Mutating a nanobody against an Actinomycetes protein

Our target was an unannotated protein from an Actinomycetes bacterium, possibly just one domain of it: MDDSLVARVDLKADRKTRTLIVRSAHWEEQRPTDGVERLTAVVRDAAHWRGLENIVVEDWGDASRDLRRALG

Our binder was a nanobody, which began as: QVQLQESGGGLVQAGGSLRLSCAASGYTFSINYMGWYRQAPGKEREFVAAIVNGVILLYADSVKGRFTISRDNAKNTVYLQMNSLKPEDTAVYYCAARLRGRPNEYYWGQGTQVTVSS

Backbone model:
Amino acid sequence: MDDSLVARVDLKADRKTRTLIVRSAHWEEQRPTDGVERLTAVVRDAAHWRGLENIVVEDWGDASRDLRRALG
Amino acid sequence: QVQLQESGGGLVQAGGSLRLSCAASGYTFSINYMGWYRQAPGKEREFVAAIVNGVILLYADSVKGRFTISRDNAKNTVYLQMNSLKPEDTAVYYCAARLRGRPNEYYWGQGTQVTVSS
Repeated sequence: MDDSLVARVDLKADRKTRTLIVRSAHWEEQRPTDGVERLTAVVRDAAHWRGLENIVVEDWGDASRDLRRALG
Repeated sequence: QVQLQESGGGLVQAGGSLRLSCAASGYTFSINYMGWYRQAPGKEREFVAAIVNGVILLYADSVKGRFTISRDNAKNTVYLQMNSLKPEDTAVYYCAARLRGRPNEYYWGQGTQVTVSS
């Protein structure tokens, strides 16, 4: 419960377009109440650390739509 | 201060499996990111996989479905299970960690060699 996995995300960096591509995103278990907020923060941080200014979320996985909407 | 020690590297034939370990010591209670990068000769270090906040798994697209990252909460250790290994996975694999409150500081291990022969 407290240490349960929340989500997994598959990432690709496109340096030519300076974009972090979320190839897929999946909830591991029942989504926690703040799951979308936590996932969004992690993806933004990953882009920031990599020096990538854009994020694109592809349509694979049951967390992708929520993530795309939250990134907005 | 955090120290990271990788282990589990070696020589394996294509199609085989290997499990890497990274044990963290020092001020480990603040670690909110542990993961793996790799560097092949003549290439830049590239992201492989990470666990963020102990609950969110990140993978590079190139290892999706073949590699699995996991964590042993009791031992401050992360593992990288590498299956279906290919010669292109040959590299030095480095463990990396980041502390809560220090978003721009990464700690690195010394690396462990993985060689996949055809």

Residues are numbered sequentially along each chain, not by an antibody scheme. Every structure and effect here was computed, by predicting the complex and assessing its interface, and none was measured.

The site combined an exposed strand edge, around target V6 to L11, with a helix carrying target R38, V42, D45 and W49. The binder's CDR2 lay along the strand, making backbone hydrogen bonds, while its V52, I56 and L58 leaned on target V42. Binder D61 formed a salt bridge with target R23, and in CDR3, Y106 rested against target W49. Each mutation was made in the binder, on the best design so far, which we will call the incumbent.

1. We began with Y to F at position 106, and the predicted effect on binding was favorable. Both rings lay against target W49, so the hydroxyl was dispensable, and a less polar ring may suit that tryptophan better. Elsewhere, binder K64 gained a hydrogen bond to target S24, and binder I56 lost touch with target R38. This variant became the incumbent.

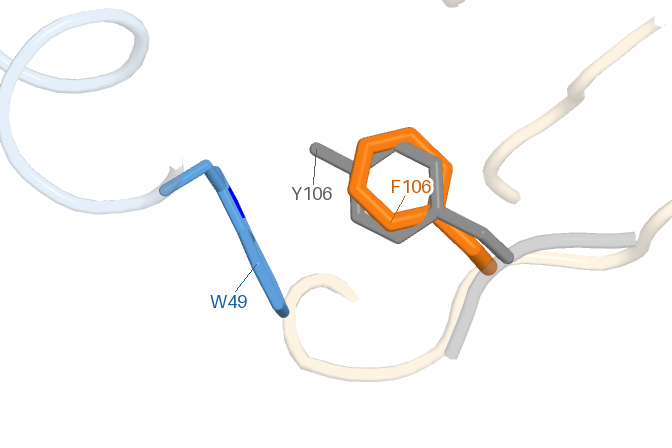
Y to F at position 106 beside target W49, with the old side chain gray, the new one orange and the target blue. Here and below, any dashes link polar atoms that lie close in one sampled model; only those that persist from model to model count as bonds in the text.

2. With L to W at position 58, predicted affinity fell sharply. The leucine had nestled among target V9, L11 and V42, between strand and helix. With tryptophan, the binder could not be placed with confidence, suggesting that this hydrophobic groove had no room for a double ring.

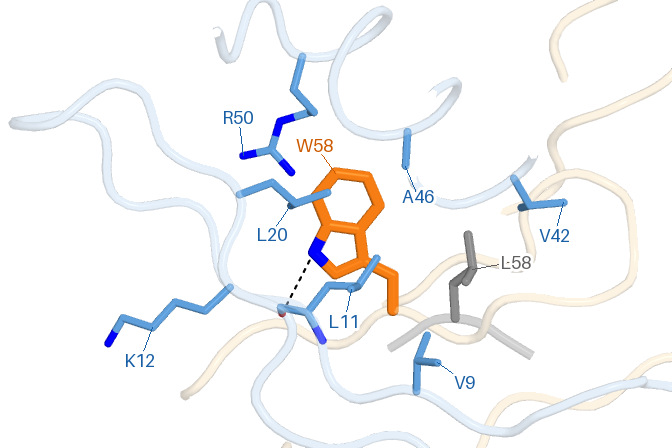
L to W at position 58, among target V9, L11, V42 and neighbors.

3. The variant with P to F at position 103 was predicted to bind far less avidly than the incumbent. This CDR3 proline had no consistent contact with the target, yet replacing it left no reliable model of the complex. The contacts did not explain the loss.

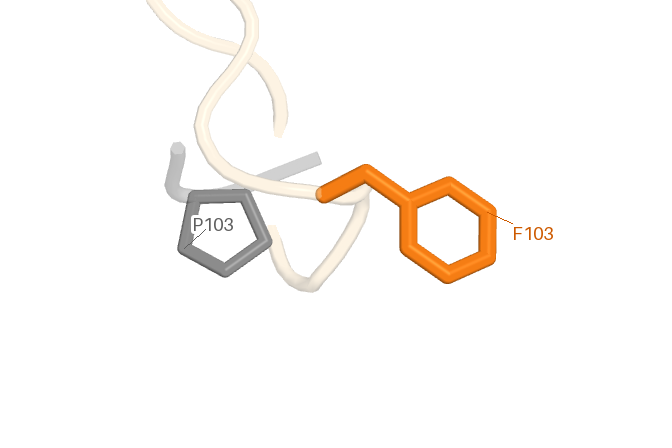
P to F at position 103, laid onto the earlier pose, with no target residue near enough to draw.

4. The variant with P to V at position 103 was expected to lose much of its affinity. Again, no dependable pose emerged. Since a small replacement fared like a large one, bulk was an unlikely cause. Proline restricts the backbone, and it may have held CDR3 in a useful shape.

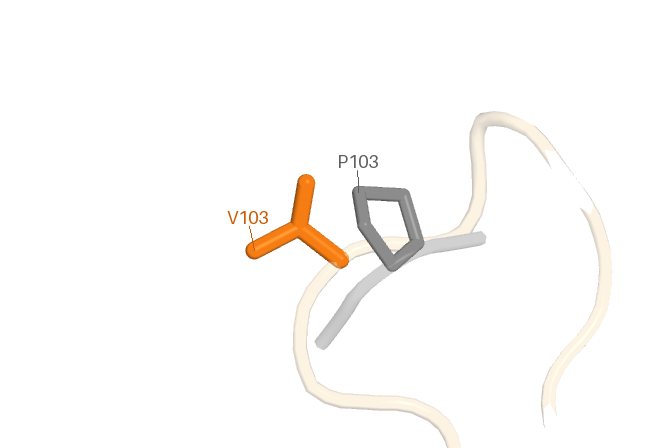
P to V at position 103, overlaid on the earlier pose, with no target residue in drawing range.

5. L to R at position 57 severely impaired predicted binding. The leucine had touched target L5 and R8 while its backbone bonded to target A7 and V9. With arginine, the binder's placement became uncertain. A long, positive side chain beside target R8 could plausibly have disrupted the pairing of the strands.

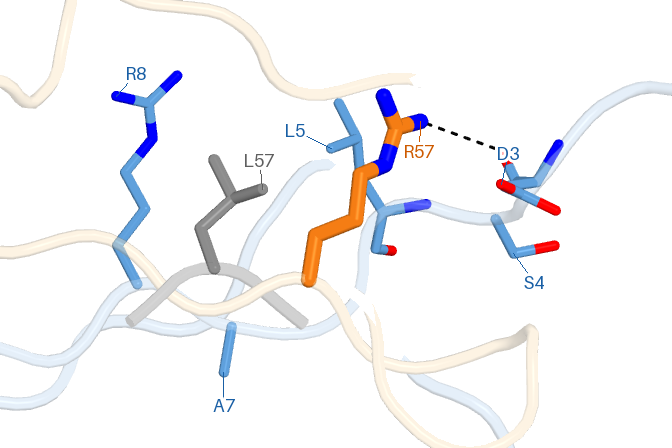
L to R at position 57, near target L5, A7 and R8.

6. When R to Y at position 98 was modeled, the complex was greatly destabilized. The arginine, in CDR3, had formed a salt bridge with target D45 on the helix. Tyrosine could not supply that charge, which may be why no convincing pose was found. The incumbent still carried only F106.

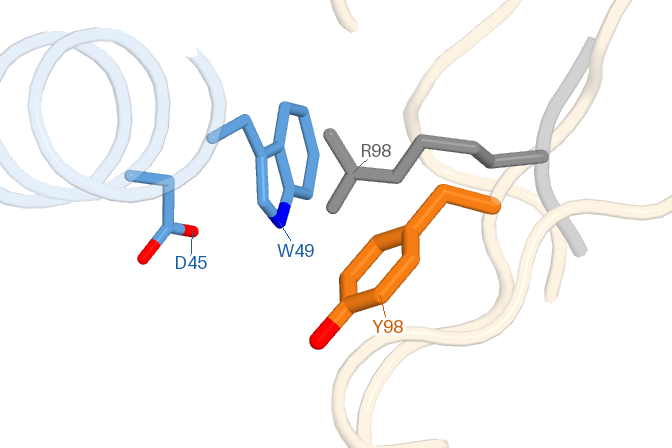
R to Y at position 98, with target D45 and W49.

7. For Y to L at position 33, the prediction was favorable. The CDR1 tyrosine had made no lasting contact, whereas leucine settled against target W49. Binder L58 now reached that tryptophan too, although binder K64 lost its bond to target S24. A compact hydrophobic side chain apparently helped enclose W49, and we carried L33 forward.

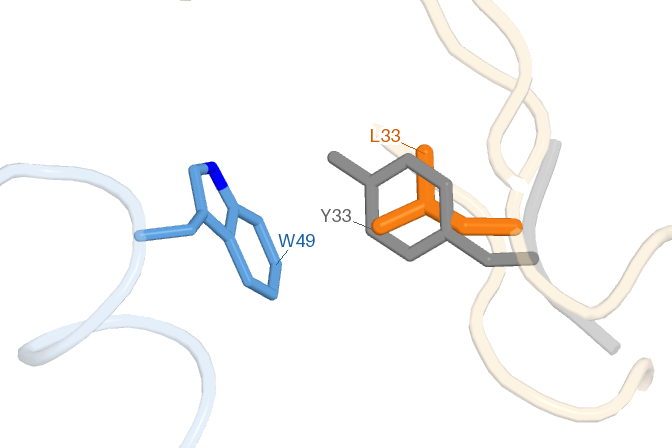
Y to L at position 33, next to target W49.

8. With Y to R at position 59, predicted affinity climbed. The tyrosine's backbone had bonded to target V9 and L11, but the arginine only grazed L11. In the new model, binder L58 made those bonds and binder L57 occupied the hydrophobic groove, as though CDR2 had slid along by one residue. Binder N73 also gained a hydrogen bond to target D3. A positive charge near target D10 might have helped, but the contacts gave no clear explanation. R59 joined L33 and F106 in the incumbent.

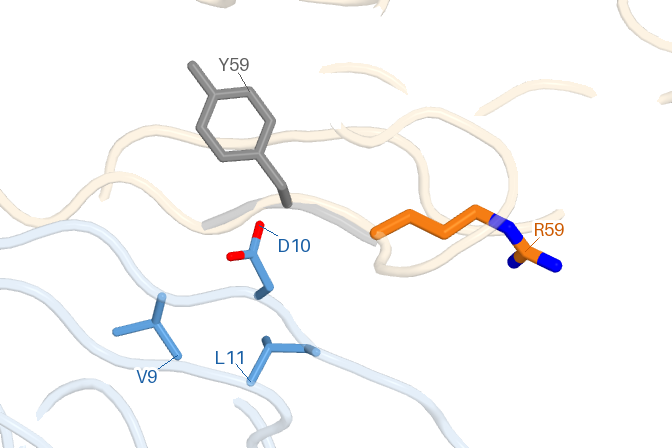
Y to R at position 59, alongside target V9, D10 and L11.

9. On this background, the variant with R to Y at position 98 was predicted to bind far less avidly than the incumbent. Tyrosine gave up the salt bridge to target D45 and found no stable contact of its own. Binder R100 took over the bridge, while binder Y37 lost its hydrogen bond to target W49. A charge supplied from elsewhere in the loop seemed a poor substitute.

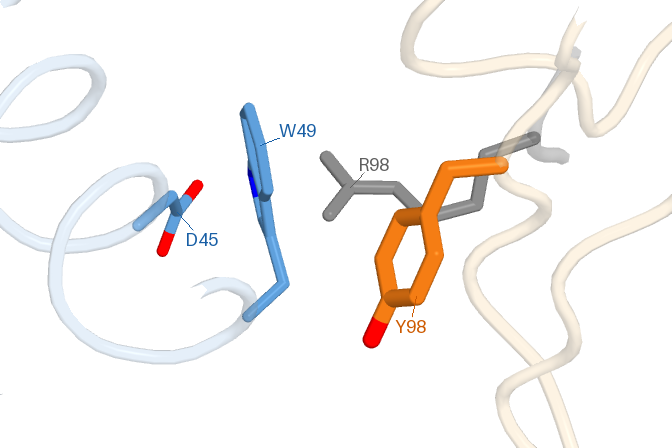
R to Y at position 98 on the later background, with target D45 and W49.

10. The variant with I to W at position 51 was predicted to lose a great deal of affinity. Isoleucine had only brushed target L5, and tryptophan made fuller contact, so the contacts alone did not account for the result. Position 51 usually points into a nanobody's core, where a large ring might distort the base of CDR2.

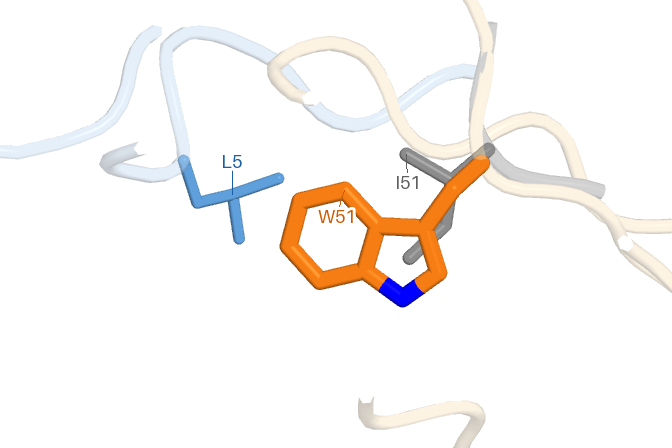
I to W at position 51, beside target L5.

11. G to L at position 54 made little difference to predicted binding. Leucine retained the glycine's backbone bond to target V6 and added contact with target D3, L5 and V6. Binder V55 reached target R38, but binder N73 lost its bond to target D3. Gains and losses may have canceled, and we kept the glycine.

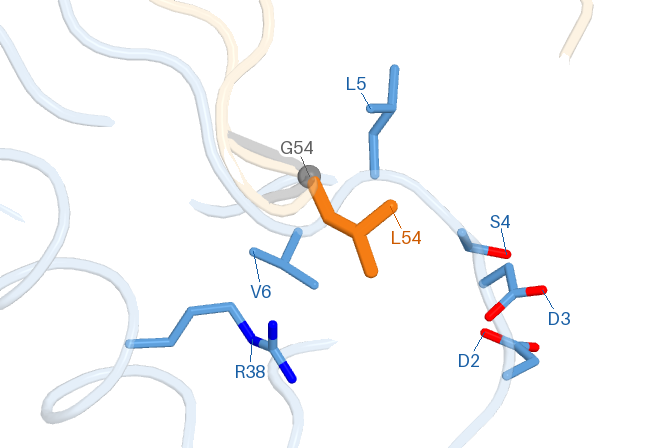
G to L at position 54, with target D2 through V6 and R38.

12. When L to I at position 58 was modeled, the complex was essentially unaffected. Isoleucine preserved the backbone bonds to target V9 and L11 and added a contact with target D10. In this shifted alignment, the position appeared to work mainly through its backbone, which a side chain of the same size could maintain. Leucine stayed.

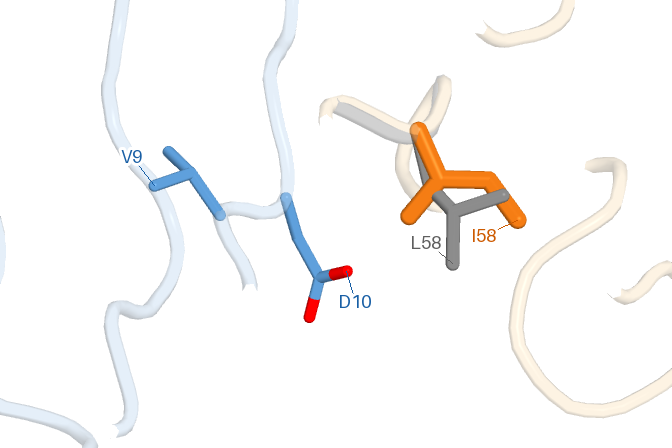
L to I at position 58, next to target V9 and D10.

13. For F to S at position 106, the predicted effect was strongly unfavorable. Serine did not maintain the ring's contact with target W49. The bond from binder Y37 to W49 also disappeared, as did the bridge from binder R98 to target D45. The ring may therefore have steadied its neighbors against the helix.

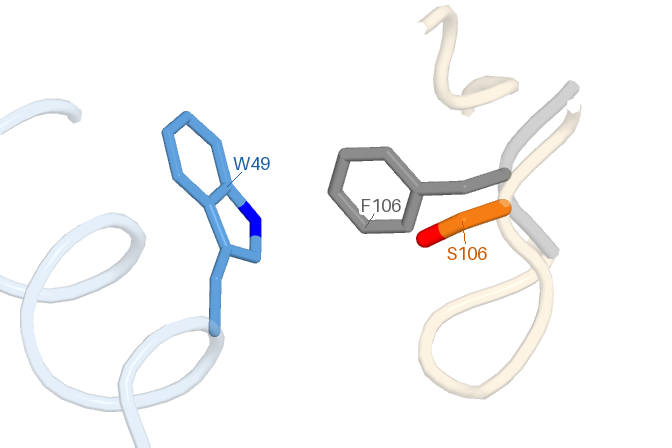
F to S at position 106, with target W49.

14. With L to S at position 33, predicted affinity dropped steeply. The contact with target W49 vanished, and binder Y37 still touched W49 but no longer hydrogen-bonded to it. New bonds from binder N53 to target R38 and from binder G54 to target A7 did not compensate. Serine was presumably too small and polar to cover the tryptophan.

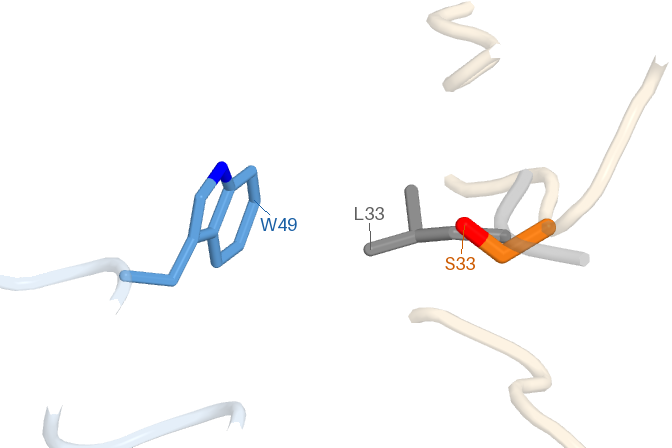
L to S at position 33, with target W49.

15. The variant with F to L at position 106 was predicted to bind less avidly than the incumbent. Leucine also failed to stay in contact with target W49, though the penalty was milder than with serine. Since both tyrosine and phenylalanine had reached W49, this position seemed to need an aromatic ring, beyond mere hydrophobicity.

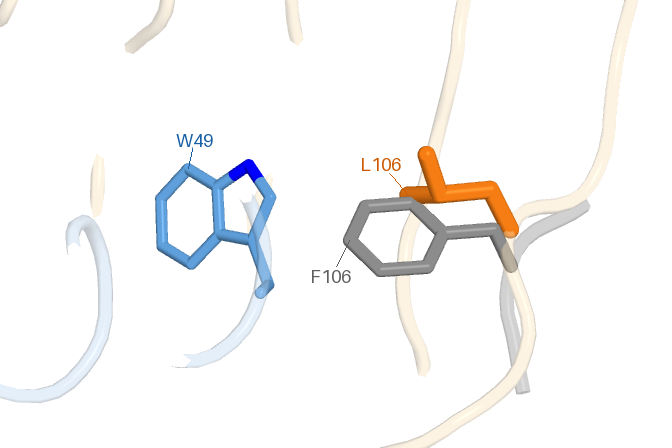
F to L at position 106, near target W49.

16. The variant with L to F at position 33 was expected to lose affinity. Phenylalanine still met target W49, but hydrogen bonds were lost from binder Y37 to W49 and from binder N73 to target D3. Leucine had now outperformed serine and both aromatic residues tried here, suggesting a space suited to a medium-sized aliphatic side chain.

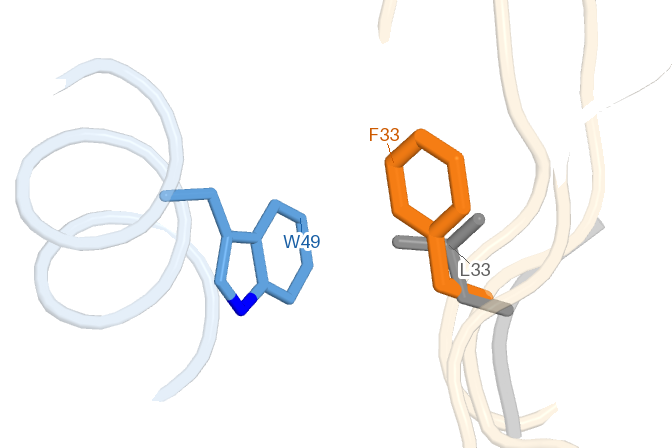
L to F at position 33, beside target W49.

17. N to M at position 104 left computed binding much as it was. The asparagine had hardly reached target H48, while methionine lay against both H48 and W49. The added contact may have been offset by the cost of ordering a flexible side chain. We did not carry it forward.

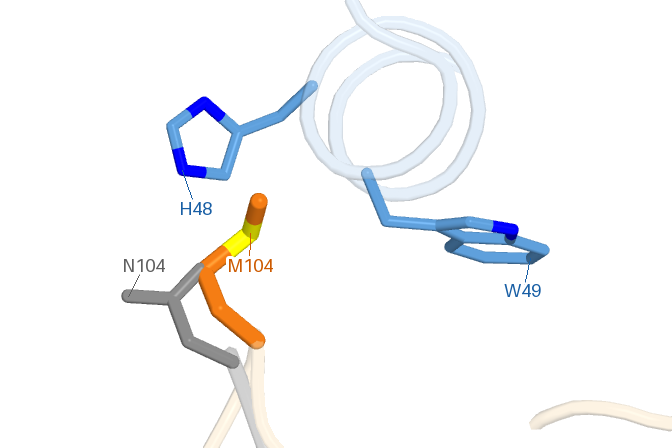
N to M at position 104, with target H48 and W49.

18. When N to F at position 53 was modeled, the stability of the complex barely changed. Asparagine had skimmed target R38 and V42. Phenylalanine pressed against both, and a hydrogen bond involving the backbone formed with R38. The contacts did not reveal why this brought no benefit, and the incumbent remained.

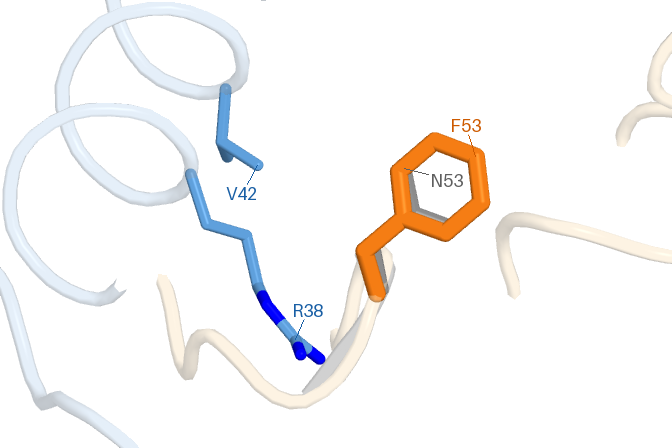
N to F at position 53, near target R38 and V42.

19. For L to A at position 57, the predicted effect was favorable. The leucine had been lying against target V9, L11, V42 and W49. Alanine instead touched target L5 and R8 and made backbone bonds to target A7 and V9, restoring the original strand alignment. Binder L58 was back in the groove, and binder R59 bonded to the backbone of target V9 and L11 and formed a salt bridge with target D10. The bond from binder N73 to target D3 was lost. A small, neutral side chain probably favored this alignment by neither competing for the groove nor repelling target R8. We kept the mutation.

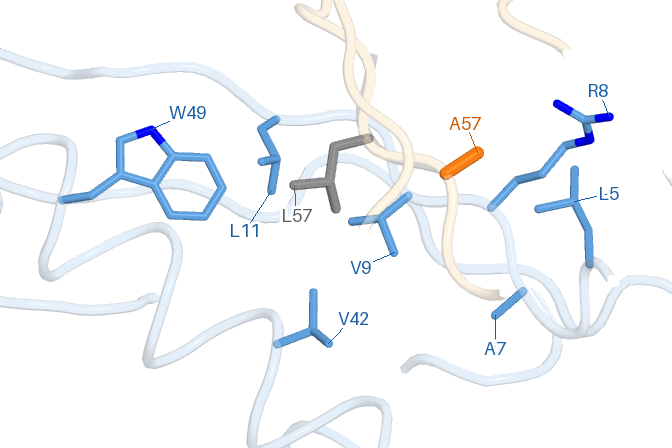
L to A at position 57, with target L5, A7, R8, V9, L11, V42 and W49.

That variant was the best overall, with a confidently modeled interface and predicted binding far better than at the start. It carried L33, A57, R59 and F106: QVQLQESGGGLVQAGGSLRLSCAASGYTFSINLMGWYRQAPGKEREFVAAIVNGVIALRADSVKGRFTISRDNAKNTVYLQMNSLKPEDTAVYYCAARLRGRPNEFYWGQGTQVTVSS

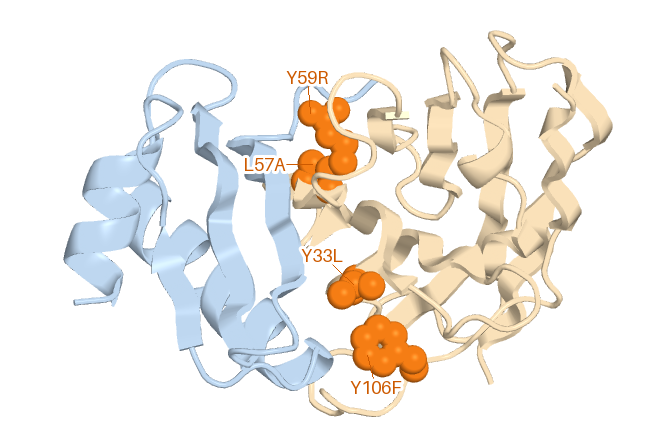
The final complex, with the target pale blue, the binder pale orange and the mutated side chains as orange spheres.

So what did this target want? Along its strand edge, the predictions favored backbone pairing through binder positions 55, 57, 59 and 61. They favored a small, neutral residue at binder 57 and leucine at 58 to fill the groove, with binder V52 and I56 covering target V42. Around the strand, binder R59 and K64 complemented target D10, and binder D61 complemented target R23.

On the helix, the predictions favored surrounding target W49 with leucine at binder 33, phenylalanine at 106 and a hydrogen bond from Y37, while keeping binder R98 for target D45 and proline at 103. They argued against tryptophan at binder 51 or 58, arginine at 57, a ring or serine at 33, and giving up the ring at 106. Extra hydrophobic contact at binder 53, 54 or 104 brought no predicted gain.